Redesigning a small binder for a single-stranded DNA-binding protein

The surface at stake here is an edge of beta strand with greasy side chains around it. On the target, V103, Q104, F105, L106 and D107 run along one strand, with the helix residues Q63, C64 and Y67 beside them. Further across lie I8, E10, R73 and I75, and then Y40. The target is a single-stranded DNA-binding protein from an unclassified member of the Spirochaetota, one of a family that coats and protects exposed single-stranded DNA.

The target's sequence: MRNFNLAIVEGRLTQDPELRYTQNGTAMCKFSIANNNAYYKDNELQEEVNFFDITTWSKLAEQCNEYLKKGRRVIINGRLRQSKWQDDEGANHSKLSIIGNQVQFLDSQNGQKNIEEQPV

The binder is a 67-residue miniprotein with a short strand followed by two helices. Its strand lies along the target's strand, where H2, I4 and L6 form backbone-to-backbone hydrogen bonds with D107, F105 and V103. The first helix reaches L6, I8 and N101 of the target. The second places L39 against Y40, R49 in a salt bridge with E10, and V53 and M57 against Q104 and Q102.

The starting binder's sequence: DHYIFLGEPSEIYAFQMLAMAEAVLRFLDRYPDALPPGLAREYRRAAERLRRVGREMLRQARRAAAQ

Backbone model:
Amino acid sequence: MRNFNLAIVEGRLTQDPELRYTQNGTAMCKFSIANNNAYYKDNELQEEVNFFDITTWSKLAEQCNEYLKKGRRVIINGRLRQSKWQDDEGANHSKLSIIGNQVQFLDSQNGQKNIEEQPV
Amino acid sequence: DHYIFLGEPSEIYAFQMLAMAEAVLRFLDRYPDALPPGLAREYRRAAERLRRVGREMLRQARRAAAQ
Repeated sequence: MRNFNLAIVEGRLTQDPELRYTQNGTAMCKFSIANNNAYYKDNELQEEVNFFDITTWSKLAEQCNEYLKKGRRVIINGRLRQSKWQDDEGANHSKLSIIGNQVQFLDSQNGQKNIEEQPV
Repeated sequence: DHYIFLGEPSEIYAFQMLAMAEAVLRFLDRYPDALPPGLAREYRRAAERLRRVGREMLRQARRAAAQ
């Protein structure tokens, strides 16, 4: 990689992922995460929420659609990407999104058991 | 805890995660009064999660390369 481009973000999905396929059959999965941040301004704690748009491709996209749902907390690493387009009136638009390379989340489903039918 | 990994494991990305986590943890250890205690605790917890994930990704990437 000639220029450094790294994004590592954590947050909760704001809604279920959207899975789509291109004409060539490549899977694309899009979702957004709510990222909470805190900082100081004039010695006062400030809090904010950022909404980051995530795009994943191919097998990762299908996995994201299968395993992720609204509210799931994830760690994502990938890269920033700028999308550009021109609307019907000729105005130029751009936005930043994150192209995800890996996604991690806690699996809290293991080990749940009925508490006690055990004899004494 | 048990993290689920989606995507191909990668040593490069594992090192990126570990480097970020280590930088935060070393800063907090070296400068314990630089941040308010509540904020410092939140950054430490986040960095520890990232380190755990990075270590596990590194193990998975090395296991895949050995096959």

Every structure and every change in binding described here is a computer model's prediction; none has been measured. Each step alters the parent, meaning the best design so far, and a mutation is kept only if the predicted binding improves.

Problem: Determine whether binding rises after I4V, in the middle of the binder's strand.

Solution: No, it is predicted to stay flat, and the parent is unchanged. V4 keeps the backbone pairing with F105 and still rests against F105 and D107. Valine is only slightly smaller than isoleucine and just as nonpolar, which probably explains why so little changes.

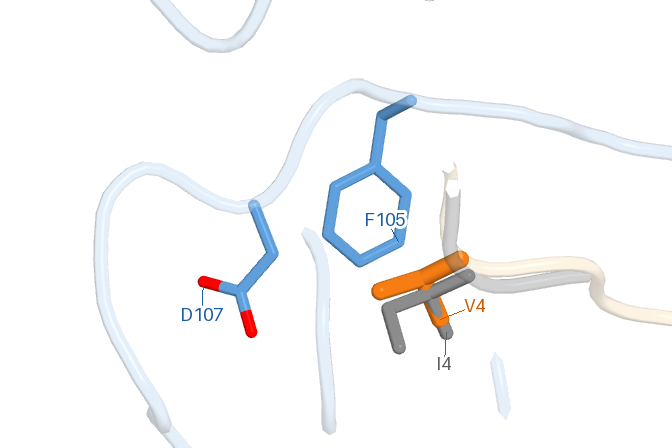
I4V in close-up with target residues F105 and D107; the old side chain is gray, the new one orange and the target blue. Here and below, any dashes link polar atoms that lie close in one sampled model; the description keeps to bonds found in a majority of the models.

Problem: Could G7A, in the loop just after the strand, boost the avidity of the binder for the target?

Solution: No, the model predicts weaker binding, so the parent stays. In the parent, the backbone of G7 hydrogen-bonds to the target's Q63. The model does not settle on a reliable placement for A7, so its contacts can't be read. Glycine's backbone is freer than alanine's, and this turn may depend on that freedom.

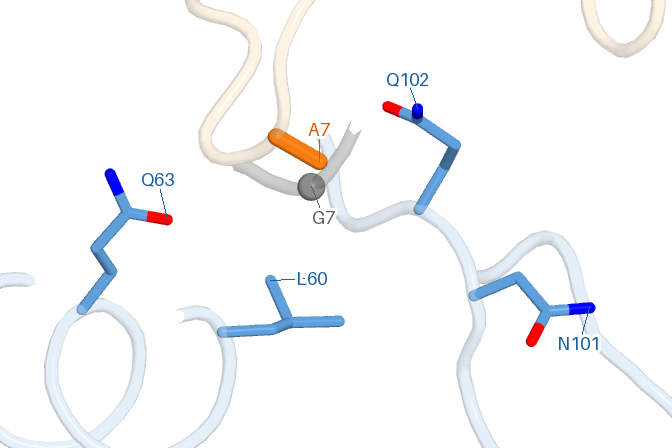
G7A in close-up, with target residues L60, Q63, N101 and Q102.

Problem: What's the likely effect of I4V together with A19G, the second of these in the first helix?

Solution: Likely a loss in binding, and the parent holds. A19 has no lasting contact with the target, and the model gives no dependable position for either new residue. Since I4V alone is predicted to be neutral in this same parent, suspicion falls on A19G or on the pairing. Glycine tends to loosen helices, which may be the cost.

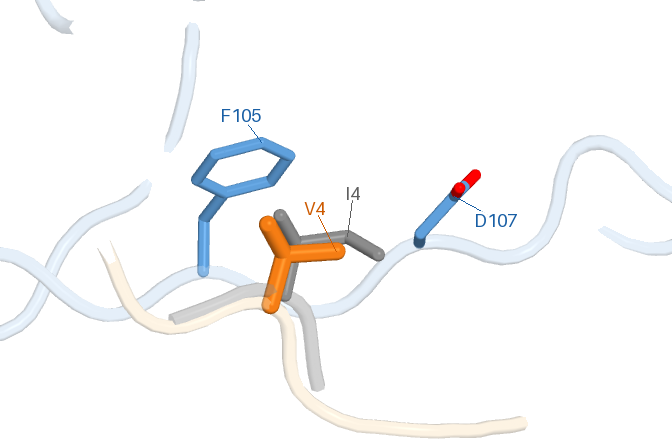
The I4V half of the double mutation, with target residues F105 and D107.

Problem: In what direction, if any, would M20D, in the first helix, move binding to the target?

Solution: Downward, by the model's estimate, so M20 remains in the parent. M20 sits against the target's I8, a purely nonpolar side chain. The pose of D20 is uncertain, but a negative charge is probably poor company for isoleucine.

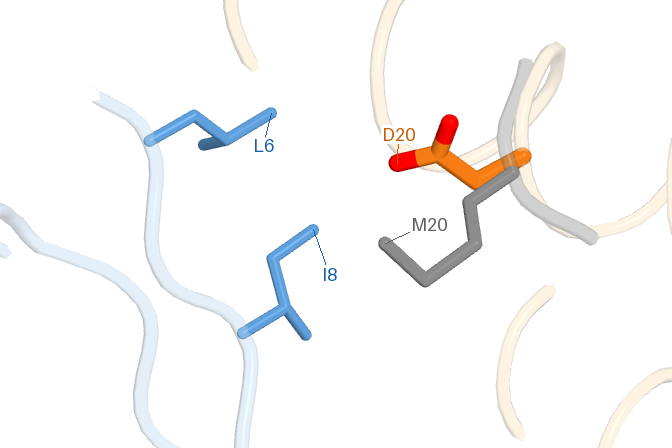
M20D laid onto the earlier design's pose, with target residues L6 and I8.

Problem: If L50Y, in the second helix, were the only difference from the parent, would binding remain the same?

Solution: No, it would be expected to decrease, and the parent stands. L50 makes only light contact with the target's I8 and I75. Where Y50 ends up is unclear in the model. Tyrosine is much bulkier than leucine, and the space here may be too tight for it.

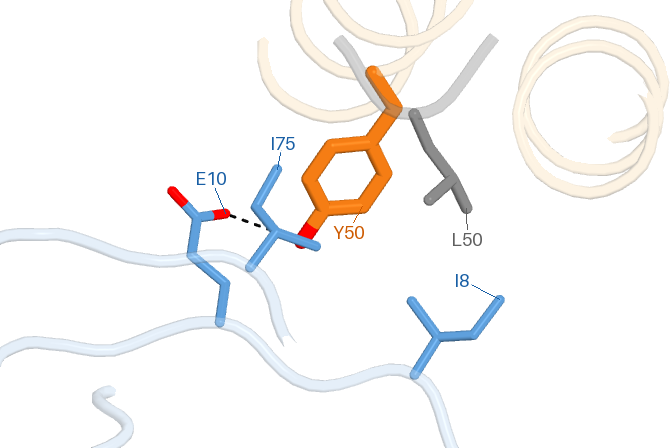
L50Y in close-up, with target residues I8, E10 and I75.

Problem: After L50F, at the same helix position, how well does this binder bind?

Solution: Probably less well than before, so L50 is kept. The light touch on I8 and I75 is again replaced by a side chain the model can't place with confidence. Phenylalanine has no hydroxyl, so polarity alone is unlikely to be the trouble with aromatics here; their size is a likelier cause.

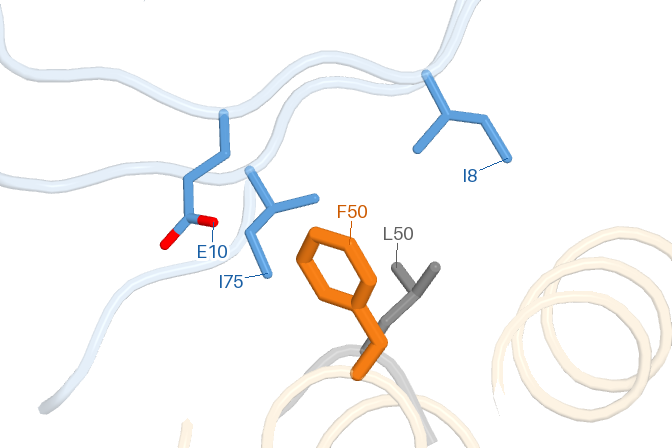
L50F in close-up, with target residues I8, E10 and I75.

Problem: Determine whether binding rises after I4R, back in the strand.

Solution: No, it is predicted to fall, and the parent is retained. I4 lies against F105 and D107 while its backbone pairs with F105. R4 has no trustworthy modelled position. Arginine could in principle attract the acidic D107, but its length and charge seem to suit this spot less well than isoleucine does.

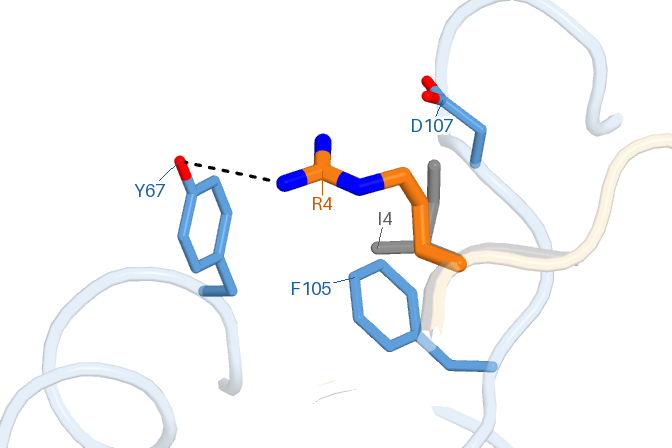
I4R in close-up, with target residues Y67, F105 and D107.

Problem: Could L6Y, at the end of the binder's strand, boost the avidity of the binder for the target?

Solution: No, a drop in binding is predicted, and L6 stays in the parent. L6 touches more of the target than any other residue in the parent, meeting Q63, C64, Y67, V103 and F105, with its backbone bonded to V103. The model leaves Y6 unresolved. Tyrosine is larger and more polar than leucine, and probably fits less well among so many neighbors.

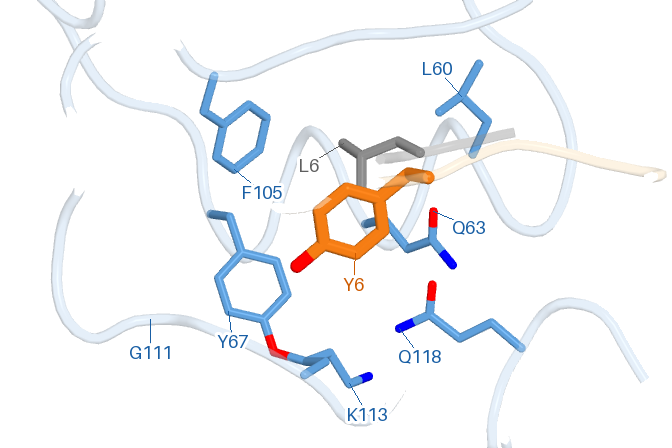
L6Y in close-up, with target residues L60, Q63, Y67, F105, G111, K113 and Q118.

Problem: What's the likely effect of L39A and L50H together, both in the second helix?

Solution: Likely a loss in binding, so neither is carried forward. L39 leans on the target's Y40, and L50 lightly meets I8 and I75. The new contacts are too uncertain to describe. Alanine offers Y40 less nonpolar surface, and histidine is more polar than leucine; either could contribute, and this step can't separate them.

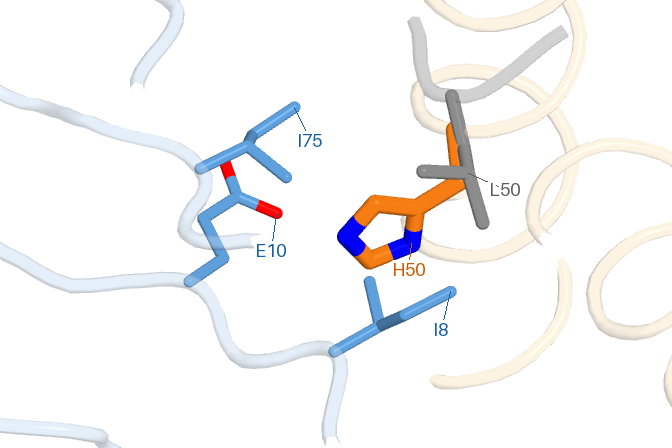
The L50H half of the double mutation, with target residues I8, E10 and I75.

Problem: In what direction, if any, would E8D in the loop plus R49A in the second helix move binding to the target?

Solution: Downward, according to the model, and the parent is untouched. E8 bonds through its backbone to Q102, while R49 forms a salt bridge with E10, though it also sits near the like-charged R73. Neither new residue is placed reliably. Alanine cannot form that salt bridge, a plausible cost, but the share due to E8D is unknown.

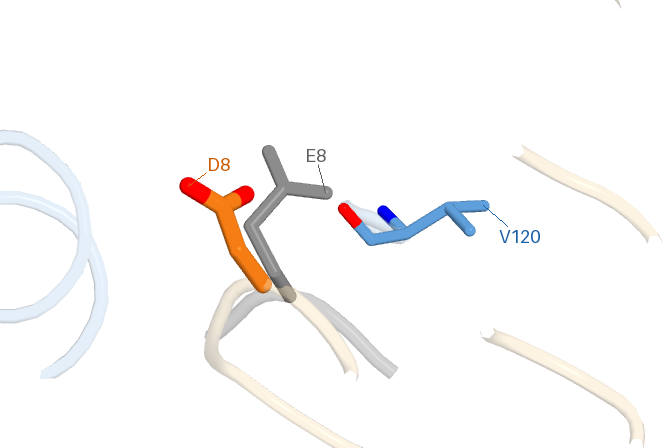
The E8D half of the double mutation, with target residue V120.

Problem: If M57F, further along the second helix, were the only difference from the parent, would binding remain the same?

Solution: No, it would be expected to decrease, and M57 stays. In the parent, M57 lies against the target's Q102. The model is unsure where F57 goes. Methionine is slender and flexible, and a rigid ring may adapt less easily to this spot.

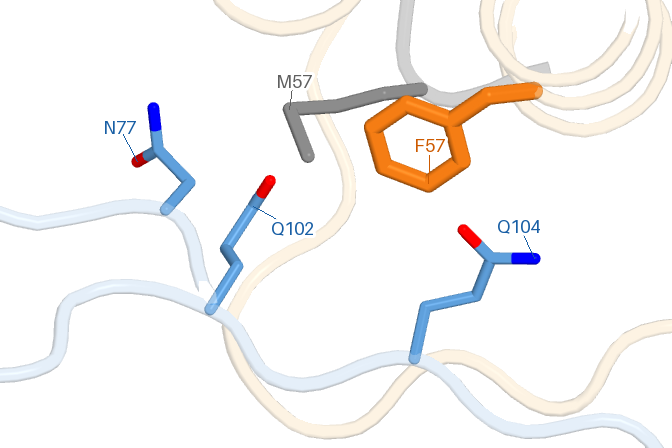
M57F in close-up, with target residues N77, Q102 and Q104.

Problem: After Y43K, in the second helix, how well does this binder bind?

Solution: Probably better than before, so K43 enters the parent. Y43 only grazes the target's N37 and A38, and K43 makes no lasting contact at all. The binder's D1 also loses its contact with L106. Little is given up at position 43 itself, but the contacts don't explain why the prediction improves.

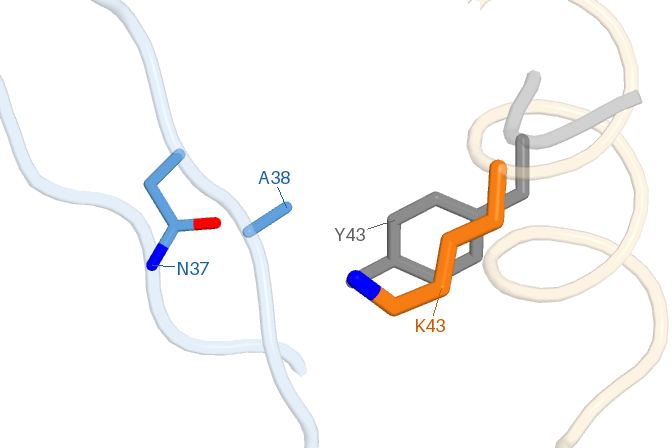
Y43K in close-up, with target residues N37 and A38.

Problem: Determine whether binding rises after Y13A, in the first helix.

Solution: Yes, it is predicted to rise, and A13 joins K43 in the parent. This is a surprise on paper: Y13 rests on L6 and N101 of the target and hydrogen-bonds to N101, whereas A13 merely brushes N77 and Q102. The new contacts are weaker than the old, so they offer no reason for the gain.

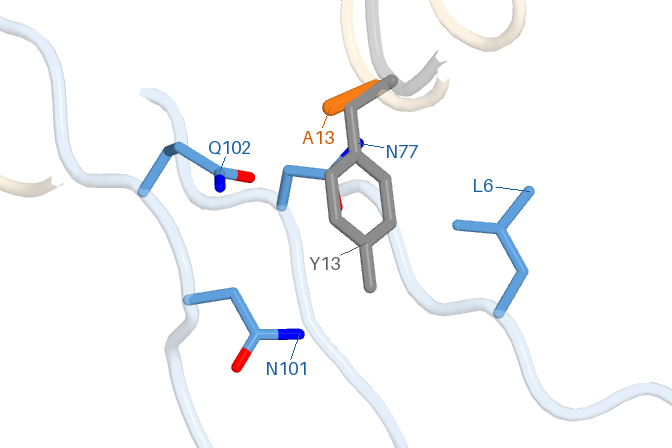
Y13A in close-up, with target residues L6, N77, N101 and Q102.

Problem: Could I4V, now in the updated parent, boost the avidity of the binder for the target?

Solution: No, binding likely stays level, and the parent keeps I4. V4 holds the backbone pairing with F105 and its contacts with F105 and D107, losing only a contact with I115. The close likeness of the two side chains again seems the simplest explanation.

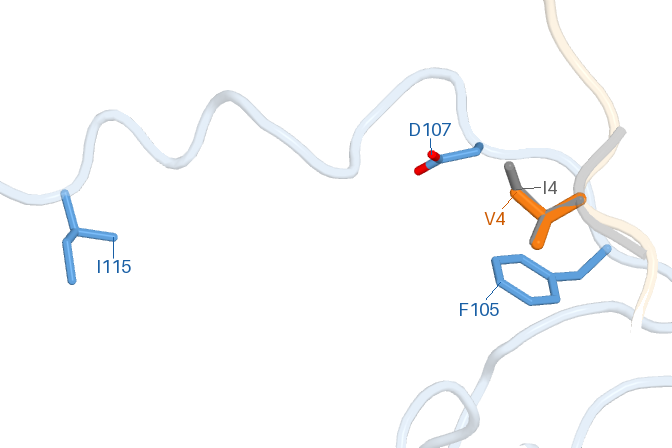
I4V in the updated parent, with target residues F105, D107 and I115.

Problem: What's the likely effect of I4V combined with L50V, the second of these in the second helix?

Solution: Likely a gain in binding, and both mutations are carried forward. V4 behaves as it does alone, and V50 touches I75 only lightly. Elsewhere, the binder's Y3 now meets I75 and M17 meets I8. Since I4V alone is predicted to be level in this same parent, the gain points to L50V or to the pair acting together. Valine's smaller size may leave room for those neighbors.

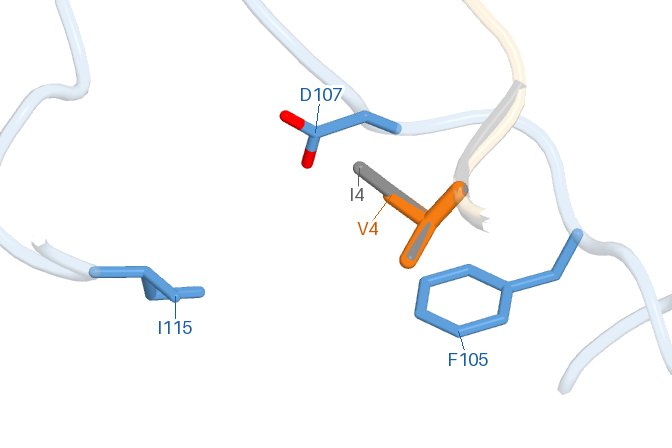
The I4V half of the double mutation, with target residues F105, D107 and I115.

Problem: In what direction, if any, would H2R in the strand plus Q16Y in the first helix move binding to the target?

Solution: Sharply downward, the model predicts, so the parent is kept. H2 pairs backbone to backbone with D107, and Q16 rests on the target's L6. Neither replacement has a dependable pose. Arginine's charge should suit D107, yet that doesn't rescue the pair; tyrosine's added bulk is one possible culprit, though the two effects can't be untangled.

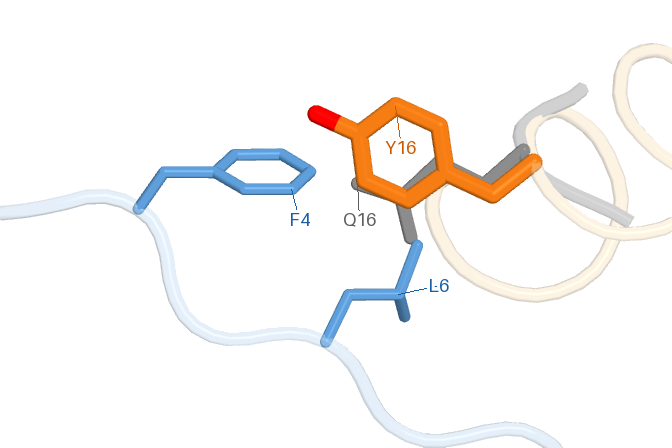
The Q16Y half of the double mutation, laid onto the earlier design's pose, with target residues F4 and L6.

Problem: If M20A, in the first helix, were the only difference from the parent, would binding remain the same?

Solution: No, it would be expected to increase, and A20 is carried forward. M20 has only a slight touch on I8 in this parent, and A20 keeps a similarly slight one. Alanine is smaller but still nonpolar, so it should remain compatible with isoleucine. The contacts themselves hardly change and don't account for the gain.

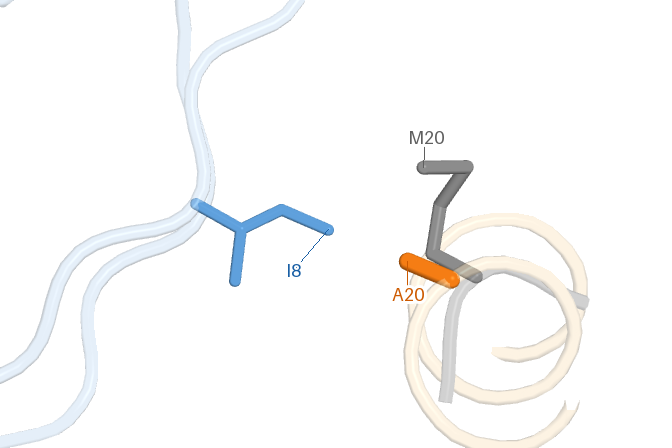
M20A in close-up, with target residue I8.

That last parent is the best design overall. It carries I4V, Y13A, M20A, Y43K and L50V, and its predicted binding is far better than the starting binder's.

The final binder's sequence: DHYVFLGEPSEIAAFQMLAAAEAVLRFLDRYPDALPPGLAREKRRAAERVRRVGREMLRQARRAAAQ

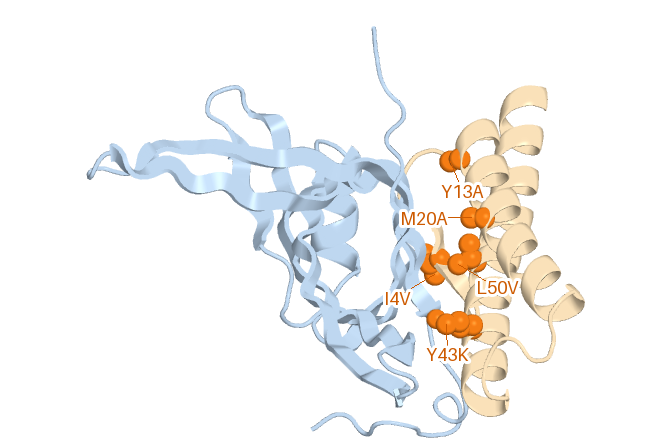
The whole final complex, with the target in pale blue, the binder in pale orange, and the side chains that differ from the start as orange spheres.

What does this target want from a binder? The predictions favor a strand that pairs with V103, F105 and D107. Position 4 wants a compact nonpolar side chain: isoleucine and valine come out level when swapped alone, while arginine is disfavored. Position 6 wants leucine, set among Q63, C64, Y67, V103 and F105, rather than tyrosine. Position 7 is best left as glycine, next to Q63.

On the helices, the area around I8 and I75 favors small, nonpolar side chains. Alanine does well at position 20 and aspartate does not. At position 50, both large aromatics are disfavored, while valine appears in a pair that is predicted to improve. M57, beside Q102, is better left alone than changed to phenylalanine.

Some lessons are less certain. Keeping L39 against Y40 and R49 opposite E10 looks sensible, but each was changed only alongside another residue. The same holds for H2 and Q16, whose joint replacement brings the steepest predicted loss. Finally, more contact is not always better: alanine at 13 and lysine at 43 are both favored in the predictions, although they touch the target less than the tyrosines they replace.